Mutating a minibinder against a UspA family protein

The target is a nucleotide-binding protein of the UspA family from Methylacidiphilum, possibly a single domain of it.

Target sequence: MTLEKILVGYDGSEKAKKALSLALKMAKAWGSKITVLAVSHPPEFDQDTQFDLERRKIVSELKWAMEKAAEEKVEVEIKTTMGDPADNIIRLAREGKFDLVVLGRRGLSRIGYWLTGSVSERVLRHSPCSILIVE

Starting binder sequence: MDEELREAYDEALEVLRRFAEENDDPDDAFLVEFYVRTPDHTYLFIFYVRGKEIPGEPEIRRFDRDDAR

The two are predicted to dock like this:
């Protein structure tokens, strides 16, 4: 099995941080490249104000990820997006030809279809590659 | 044991063992859900990882793929 390209879904939660830490150690062991995809929820109110606040929150949460990657001396690419997490992860995993998707399980997420219980049925059915979820 | 299941298990375990070799915290313990995609199925392995060890046997479940009928 080759493990050259790893996609990590990241929202700054403790579970996502654990997942990223695991992925970094795997990348160190296998010589893999990591893409961190920061996924944020769509805004619910004033579109301009909510976009700015959400973007700043994601950037702040990514500081920890970049510091951790530097500490492990692992090559990391950062991508940010807004919208449906499952759709974005599936699309990027396919287009980028990733070998593994790594996610944290969000215990308090209200997104139901993506991060509660098990991997959502849609990601399970449509992911082009294997998925690892850290609990 | 089914040949496809064995291959999926060996793949998942290899990935996790290589990670565990780099784990410097012997008290770090967590569960991992590993969905391994094969031509005919998707296998779920639930591993317990503690430090550099993966003790015990994983819980195993099998799912059909949409394009495998």
């Amino acid at each position: 099995m080759t493990l050259e390209k790893i996609l990590v879904g990241y929202d700054g939660s403790e579970k996502a941080k654990k997942a990223l830490s695991l992925a970094l150690k795997m990348a160190k062991a296998w010589g893999s490249k990591i893409t961190v995809l920061a996924v944020s929820h769509p805004p619910e109110f004033d579109q301009d104000t909510q976009f700015d606040l959400e973007r700043r929150k994601i950037v702040s949460e990514l500081k920890w990820a970049m510091e951790k990657a530097a500490e492990e001396k692992v090559e990391v690419e950062i991508k940010t997006t807004m919208g449906d997490p499952a759709d974005n992860i599936i699309r990027l995993a396919r287009e980028g030809k990733f070998d593994l998707v790594v996610l944290g399980r969000r215990g308090l997420s209200r997104i139901g279809y993506w991060l509660t219980g098990s991997v959502s049925e849609r990601v399970l059915r449509h992911s082009p590659c294997s998925i690892l979820i850290v609990e | 044991m089914d040949e496809e299941l064995r291959e999926a298990y060996d793949e998942a375990l290899e990935v996790l063992r290589r990670f565990a070799e780099e784990n410097d915290d012997p008290d770090d313990a967590f569960l991992v859900e590993f969905y391994v995609r094969t031509p005919d199925h998707t296998y779920l392995f639930i591993f317990y990882v503690r430090g550099k060890e993966i003790p015990g046997e994983p819980e195993i479940r099998r799912f059909d793929r949409d394009d495998a009928r």

All structures and binding effects here are computed, and it would take experiments to confirm them.

What happens in round 1, with methionine in place of Glu22 and leucine in place of both Phe30 and Phe34? Glu22, on the binder's first helix, only grazes the target. On its first strand, Phe30 rests against the target's Lys18 and Leu22, and Phe34 against Leu100 and Leu132.

Prediction: The design ranks lower than the starting binder, which remains the baseline. Met22 meets the target's Lys25 and Ala29, but Leu30 no longer reaches Leu22, nor Leu34 Leu100. Leucine may be too small to replace these rings, though the mutations cannot be judged separately.

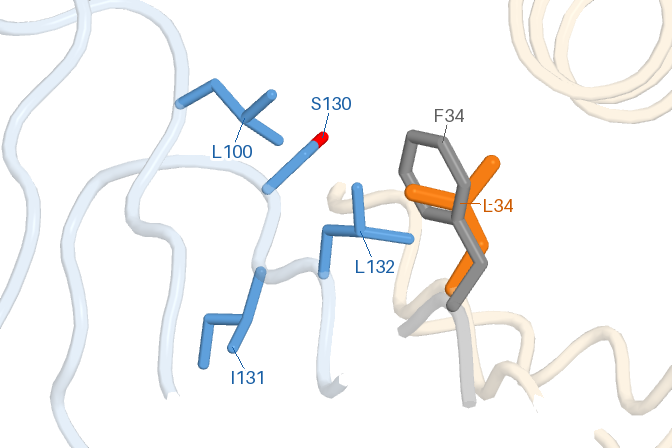
Leucine in place of Phe34 near the target's Leu100 and Leu132, with the old side chain gray, the new one orange and target residues blue. Dashes in these pictures mark polar contacts in a single prediction; the text counts only contacts that most of the models share.

Round 2 tries valine in place of Glu14, a helix residue lying against the target's Trp30. How does the binder respond?

Prediction: Predicted affinity is about the same, and the baseline stays. Valine only brushes Trp30, so the original contact probably contributes little.

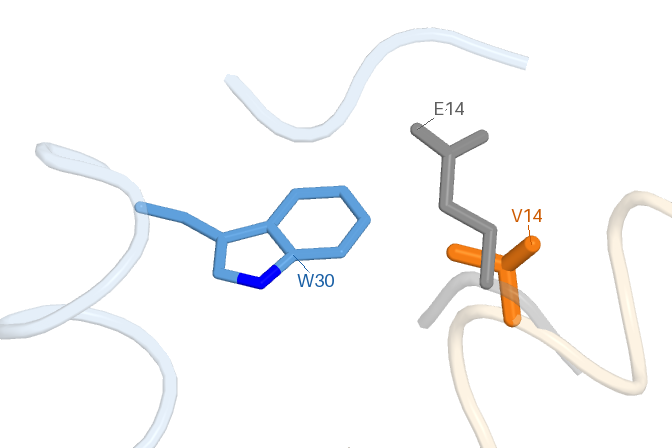
Valine in place of Glu14, beside the target's Trp30.

What about aspartate in place of Glu11, alanine in place of Glu14 and aspartate in place of Tyr35 in round 3? The glutamates touch the target's Met1 and Trp30, respectively. Tyr35, on the first strand, contacts the target's Leu124, Ile131 and Ile133 and pairs with the backbone of Ile131.

Prediction: The binder is predicted to bind far worse, with no reliable placement on the target. Asp35 is the likeliest culprit, since a charge is costly among hydrophobic side chains, but it is not tested alone.

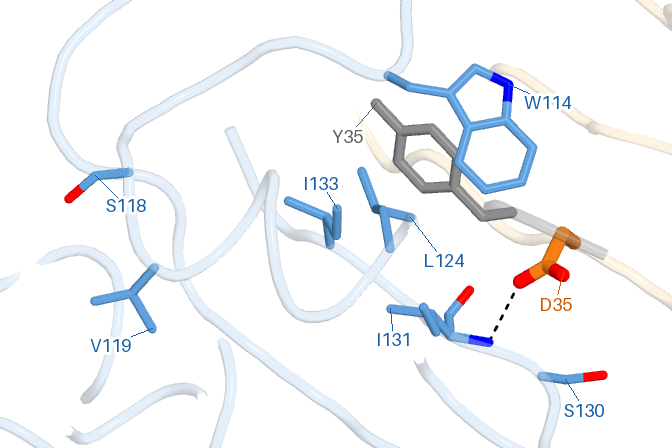
Aspartate in place of Tyr35, with the target's Leu124, Ile131 and Ile133.

Round 4 puts phenylalanine in place of Tyr35, removing only the hydroxyl from the ring that sits on those same target residues. What follows?

Prediction: The ranking hardly moves, so tyrosine stays. Phe35 keeps the packing and backbone pairing and also touches the target's Trp114. The hydroxyl appears dispensable.

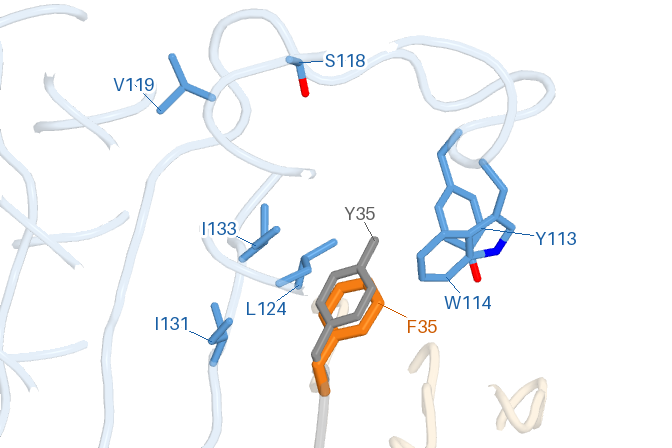
Phenylalanine in place of Tyr35, among the target's Trp114, Leu124, Ile131 and Ile133.

How does round 5 fare, with phenylalanine in place of Arg18, glutamate in place of Asp28 and tyrosine in place of Glu33? Arg18, on the helix, lies on the target's Trp30, and Asp28, in a loop, forms a salt bridge with the target's Lys18. Glu33, on the first strand, bridges to the target's Arg105 but sits near the like-charged Glu135.

Prediction: The combination is predicted to weaken binding and is set aside. The binder shifts position. Phe18 adds contact with the target's Ala29, Glu28 keeps its salt bridge, and Tyr33 trades the Arg105 bridge for a hydrogen bond to Glu135. These contacts do not single out a cause.

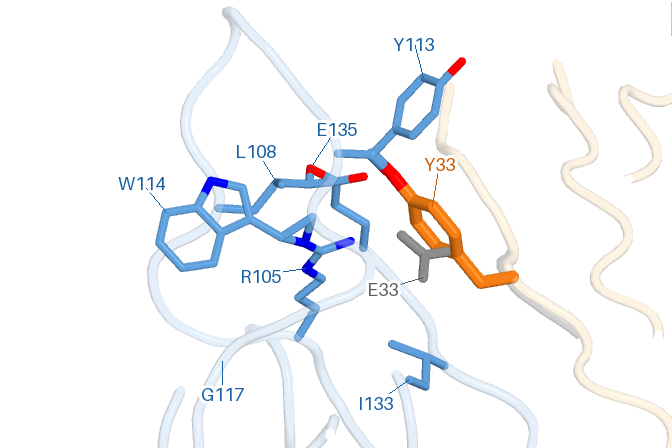
Tyrosine in place of Glu33, near the target's Arg105, Ile133 and Glu135.

In round 6, what comes of asparagine in place of Phe34, the ring resting on the target's Leu100 and Leu132?

Prediction: Predicted affinity decreases sharply, and the complex has no dependable arrangement. A small polar amide is probably a poor cover for these leucines, which suggests that Phe34 is an anchor.

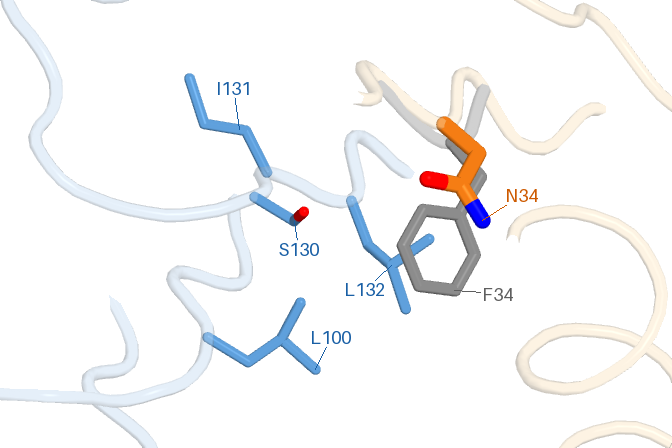
Asparagine in place of Phe34, with the target's Leu100 and Leu132.

Round 7 tests tyrosine in place of Glu33 by itself. What is the effect of replacing a glutamate that lies between the target's Arg105 and Glu135?

Prediction: The design ranks level with the baseline and is not adopted. Tyr33 still pairs with the backbone of the target's Ile133 and hydrogen-bonds to Glu135. That bond and relief from charge repulsion may offset the lost salt bridge. This mutation alone therefore does not explain round 5.

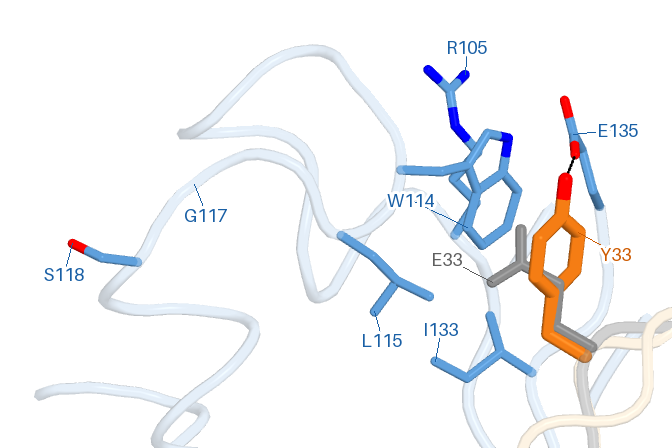
Tyrosine in place of Glu33 as a single mutation, with the target's Arg105, Ile133 and Glu135.

What results in round 8 from glycine in place of Phe30, phenylalanine in place of Tyr35 and glycine in place of Asp66? Phe30 covers the target's Lys18 and Leu22, Tyr35 sits on Leu124, Ile131 and Ile133, and Asp66, in the binder's tail, forms a salt bridge with Arg125.

Prediction: Predicted affinity is lower, and the baseline holds. Gly30 has no lasting contact, Gly66 merely skims the target's Arg125 and His126, and Phe35 no longer packs against Ile131. Since Phe35 alone is neutral, suspicion falls on the glycines, which remove side chains and may loosen the backbone.

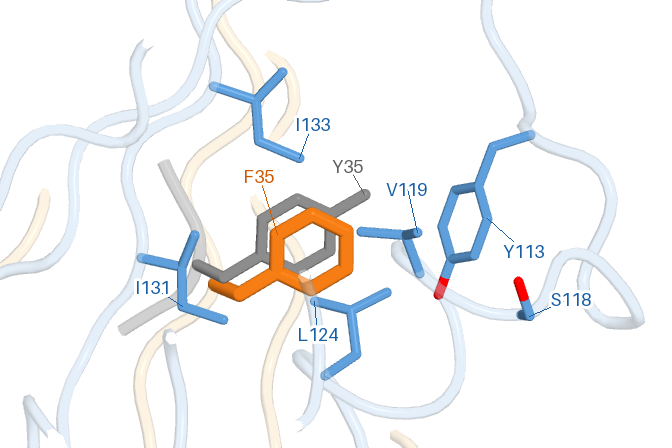
Phenylalanine in place of Tyr35, near the target's Leu124, Ile131 and Ile133.

Round 9 brings lysine in place of Arg37. This first-strand arginine hydrogen-bonds to the backbone of the target's Leu124, Arg125 and Ser127, where a helix ends. Does the choice of positive side chain matter?

Prediction: Lysine is predicted to strengthen binding, and this design becomes the baseline. Lys37 keeps the bonds to Leu124 and Ser127, gives up the one to Arg125, and packs against the target's Cys129 and Ser130. Its compact charged tip may fit the backbone oxygens at the helix end more comfortably.

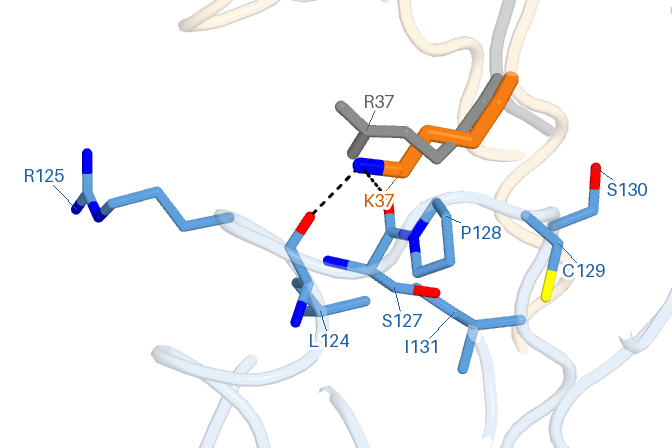
Lysine in place of Arg37, with the target's Leu124, Arg125, Ser127, Cys129 and Ser130.

What does glutamine in place of Glu22 do in round 10? In the baseline, this helix residue leans on the target's Lys25.

Prediction: There is no real change in predicted affinity, and glutamate stays. Gln22 makes only glancing contact with the target's Lys25, Lys28 and Ala29, so the negative charge seems to matter little in this design.

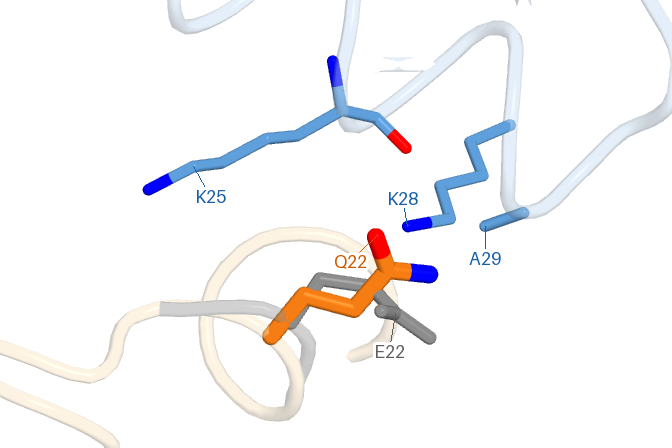
Glutamine in place of Glu22, near the target's Lys25, Lys28 and Ala29.

For round 11, consider glutamine in place of Tyr35, whose ring now touches the target's Trp114, Leu124, Ile131 and Ile133. How does the design rank?

Prediction: It ranks far lower. Gln35 gains hydrogen bonds with the target's Cys129 and Ser130 but loses Trp114 and Ile133, while the binder's Lys37 loses its backbone bond to Ser130. Given that phenylalanine is tolerated, this patch seems to need a large hydrophobic surface that added hydrogen bonds cannot replace.

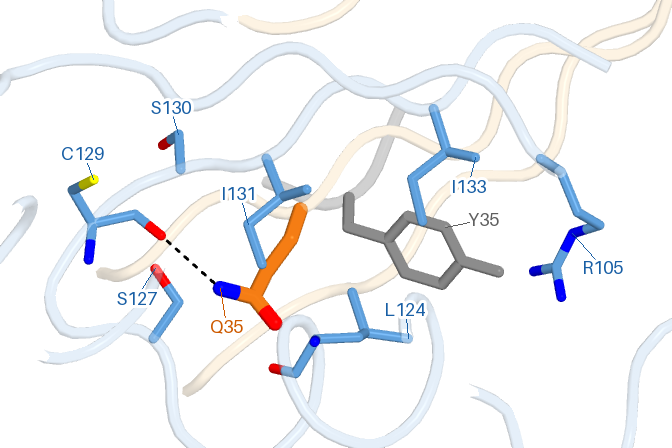
Glutamine in place of Tyr35, with the target's Leu124, Cys129, Ser130, Ile131 and Ile133.

Round 12 combines valine in place of Arg18, tryptophan in place of Glu22 and glutamine in place of Asp66. Arg18 lies on the target's Ala29 and Trp30 and bonds to the Ala29 backbone, Glu22 touches Lys25, and Asp66 bridges to Arg125. What is the net effect?

Prediction: This binder is predicted to bind worse than the baseline. Val18 retains only Trp30, Trp22 reaches nothing new despite its size, and Gln66 loses the salt bridge. Several small losses may be adding up.

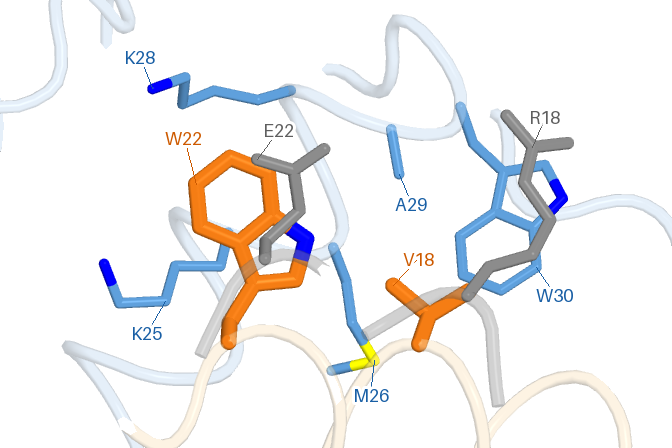
Tryptophan in place of Glu22 and valine in place of Arg18, near the target's Lys25, Ala29 and Trp30.

And in round 13, what of tyrosine in place of Arg18 alone, at its station against the target's Ala29 and Trp30?

Prediction: Predicted affinity decreases, so arginine stays. Tyr18 touches both residues but makes no hydrogen bond to Ala29. A rigid ring may sit poorly here, which would also fit Phe18 in round 5, though the contacts leave the cause open.

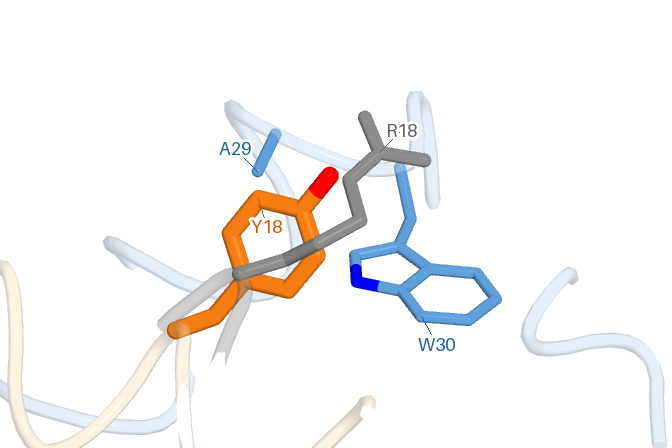
Tyrosine in place of Arg18, beside the target's Ala29 and Trp30.

Round 14 moves to the binder's second strand, with proline in place of Leu44, a residue with no persistent target contact. What happens?

Prediction: The design ranks about the same and is not kept. Pro44 also stays clear of the target. Elsewhere, the binder's Asp66 lets go of the target's Arg125, while Asp28 gains a salt bridge to Lys25. Proline usually disrupts strands, so an unchanged ranking is no assurance about folding.

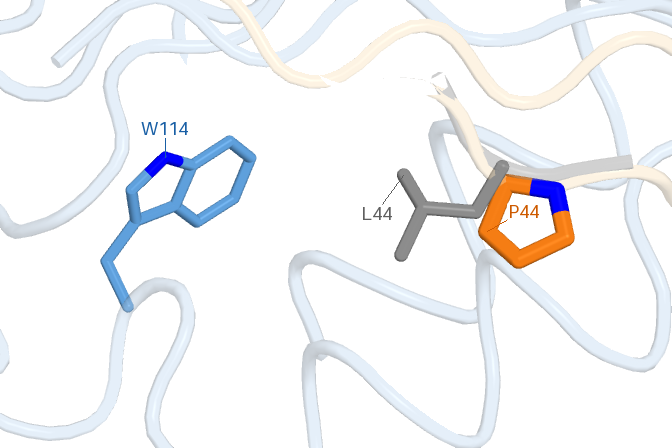
Proline in place of Leu44, with the target's Trp114.

What if round 15 reverses a charge, with glutamate in place of Arg18, next to the target's Ala29 and Trp30?

Prediction: Predicted affinity is essentially unchanged, and the baseline stands. Glu18 keeps only the Trp30 contact. Neither the positive charge nor the Ala29 hydrogen bond seems essential, so losing that bond is unlikely to explain the tyrosine result. A flexible polar side chain may be enough.

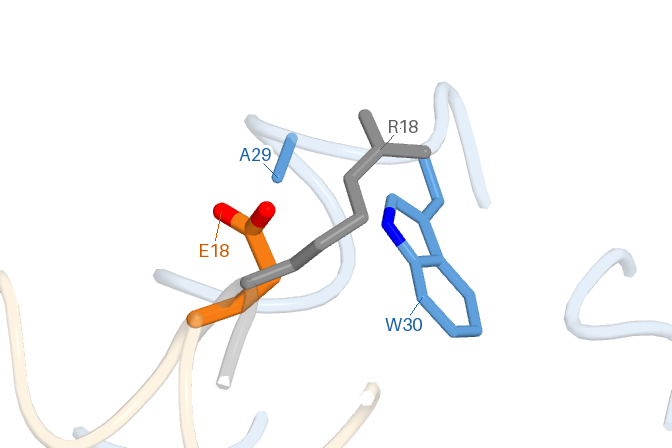
Glutamate in place of Arg18, beside the target's Ala29 and Trp30.

How does round 16 turn out, with isoleucine in place of Val15, methionine in place of Phe19 and phenylalanine in place of Ala68? On the helix, Val15 touches the target's Leu3, and Phe19 its Leu22, Lys25 and Met26. Ala68, in the tail, makes no sustained contact.

Prediction: Predicted affinity increases greatly, and all three mutations enter the baseline. Ile15 reaches the target's Met1, Leu3, Met26 and Trp30, and Met19 keeps the partners of the old ring. Phe68 settles on the target's Leu124 and Arg125, while Asp66 loses its salt bridge. Broader hydrophobic burial is the likely reason, but no one mutation can be credited.

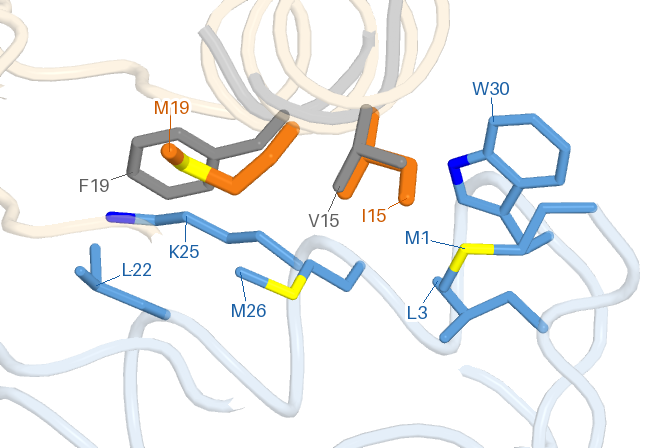
Isoleucine in place of Val15 and methionine in place of Phe19, with the target's Met1, Leu3, Leu22, Lys25, Met26 and Trp30.

Round 17 has isoleucine in place of Met19, leucine in place of Val32 and methionine in place of Lys37. Met19 contacts the target's Leu22, Lys25 and Met26, Val32 on the first strand touches Leu132, and Lys37 bonds to the backbone of Leu124 and Ser127. Where does this leave the binder?

Prediction: These mutations are predicted to weaken binding greatly and are dropped. Ile19 holds only Met26, and Leu32 adds the target's Val134. Met37 packs against the target's Leu124, Cys129 and Ile131 but loses the hydrogen bonds. The shorter reach at 19 and the loss of a donor at 37 may both contribute.

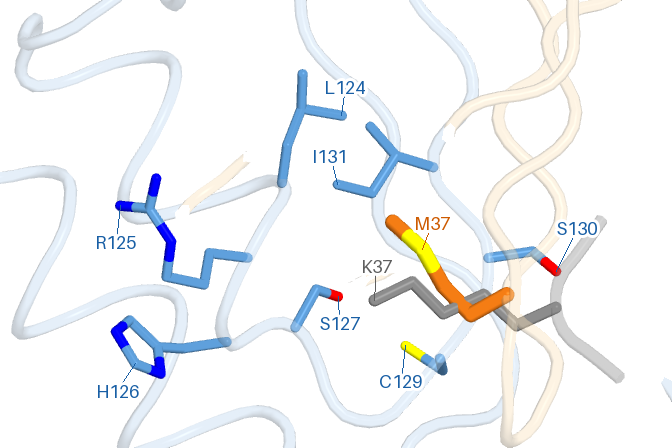
Methionine in place of Lys37, with the target's Leu124, Ser127, Cys129 and Ile131.

The best design overall comes from round 16 and carries Ile15, Met19, Lys37 and Phe68. It is predicted to bind far better than the starting binder, with a confidently modelled interface.

Final binder sequence: MDEELREAYDEALEILRRMAEENDDPDDAFLVEFYVKTPDHTYLFIFYVRGKEIPGEPEIRRFDRDDFR

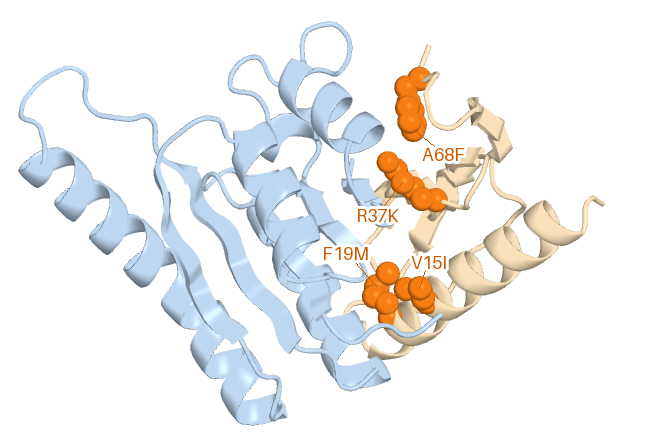
The final complex, with the target pale blue, the binder pale orange and the side chains that differ from the start as orange spheres.

What, then, does this target want? The predictions favor a binder strand whose backbone pairs with the target's Ile131, Ile133 and Glu135. That strand is best served by phenylalanine at 34, tyrosine or phenylalanine at 35, and lysine at 37 to bond with the end of the target's helix. Keeping Phe30 also looks sensible, although it is only ever changed alongside other residues.

The predictions also favor, as a set, isoleucine at binder position 15 and methionine at 19 against the target's helix around Met26, with phenylalanine at 68 over Leu124 and Arg125. Binder positions 14, 22 and 33 tolerate the single mutations tried, and 18 accepts arginine or glutamate. They argue most clearly against small or midsized polar side chains at 34 and 35, and also against tyrosine at 18. With less certainty, they discourage shrinking Phe30, putting isoleucine at 19 or removing the side-chain hydrogen-bond donor at 37.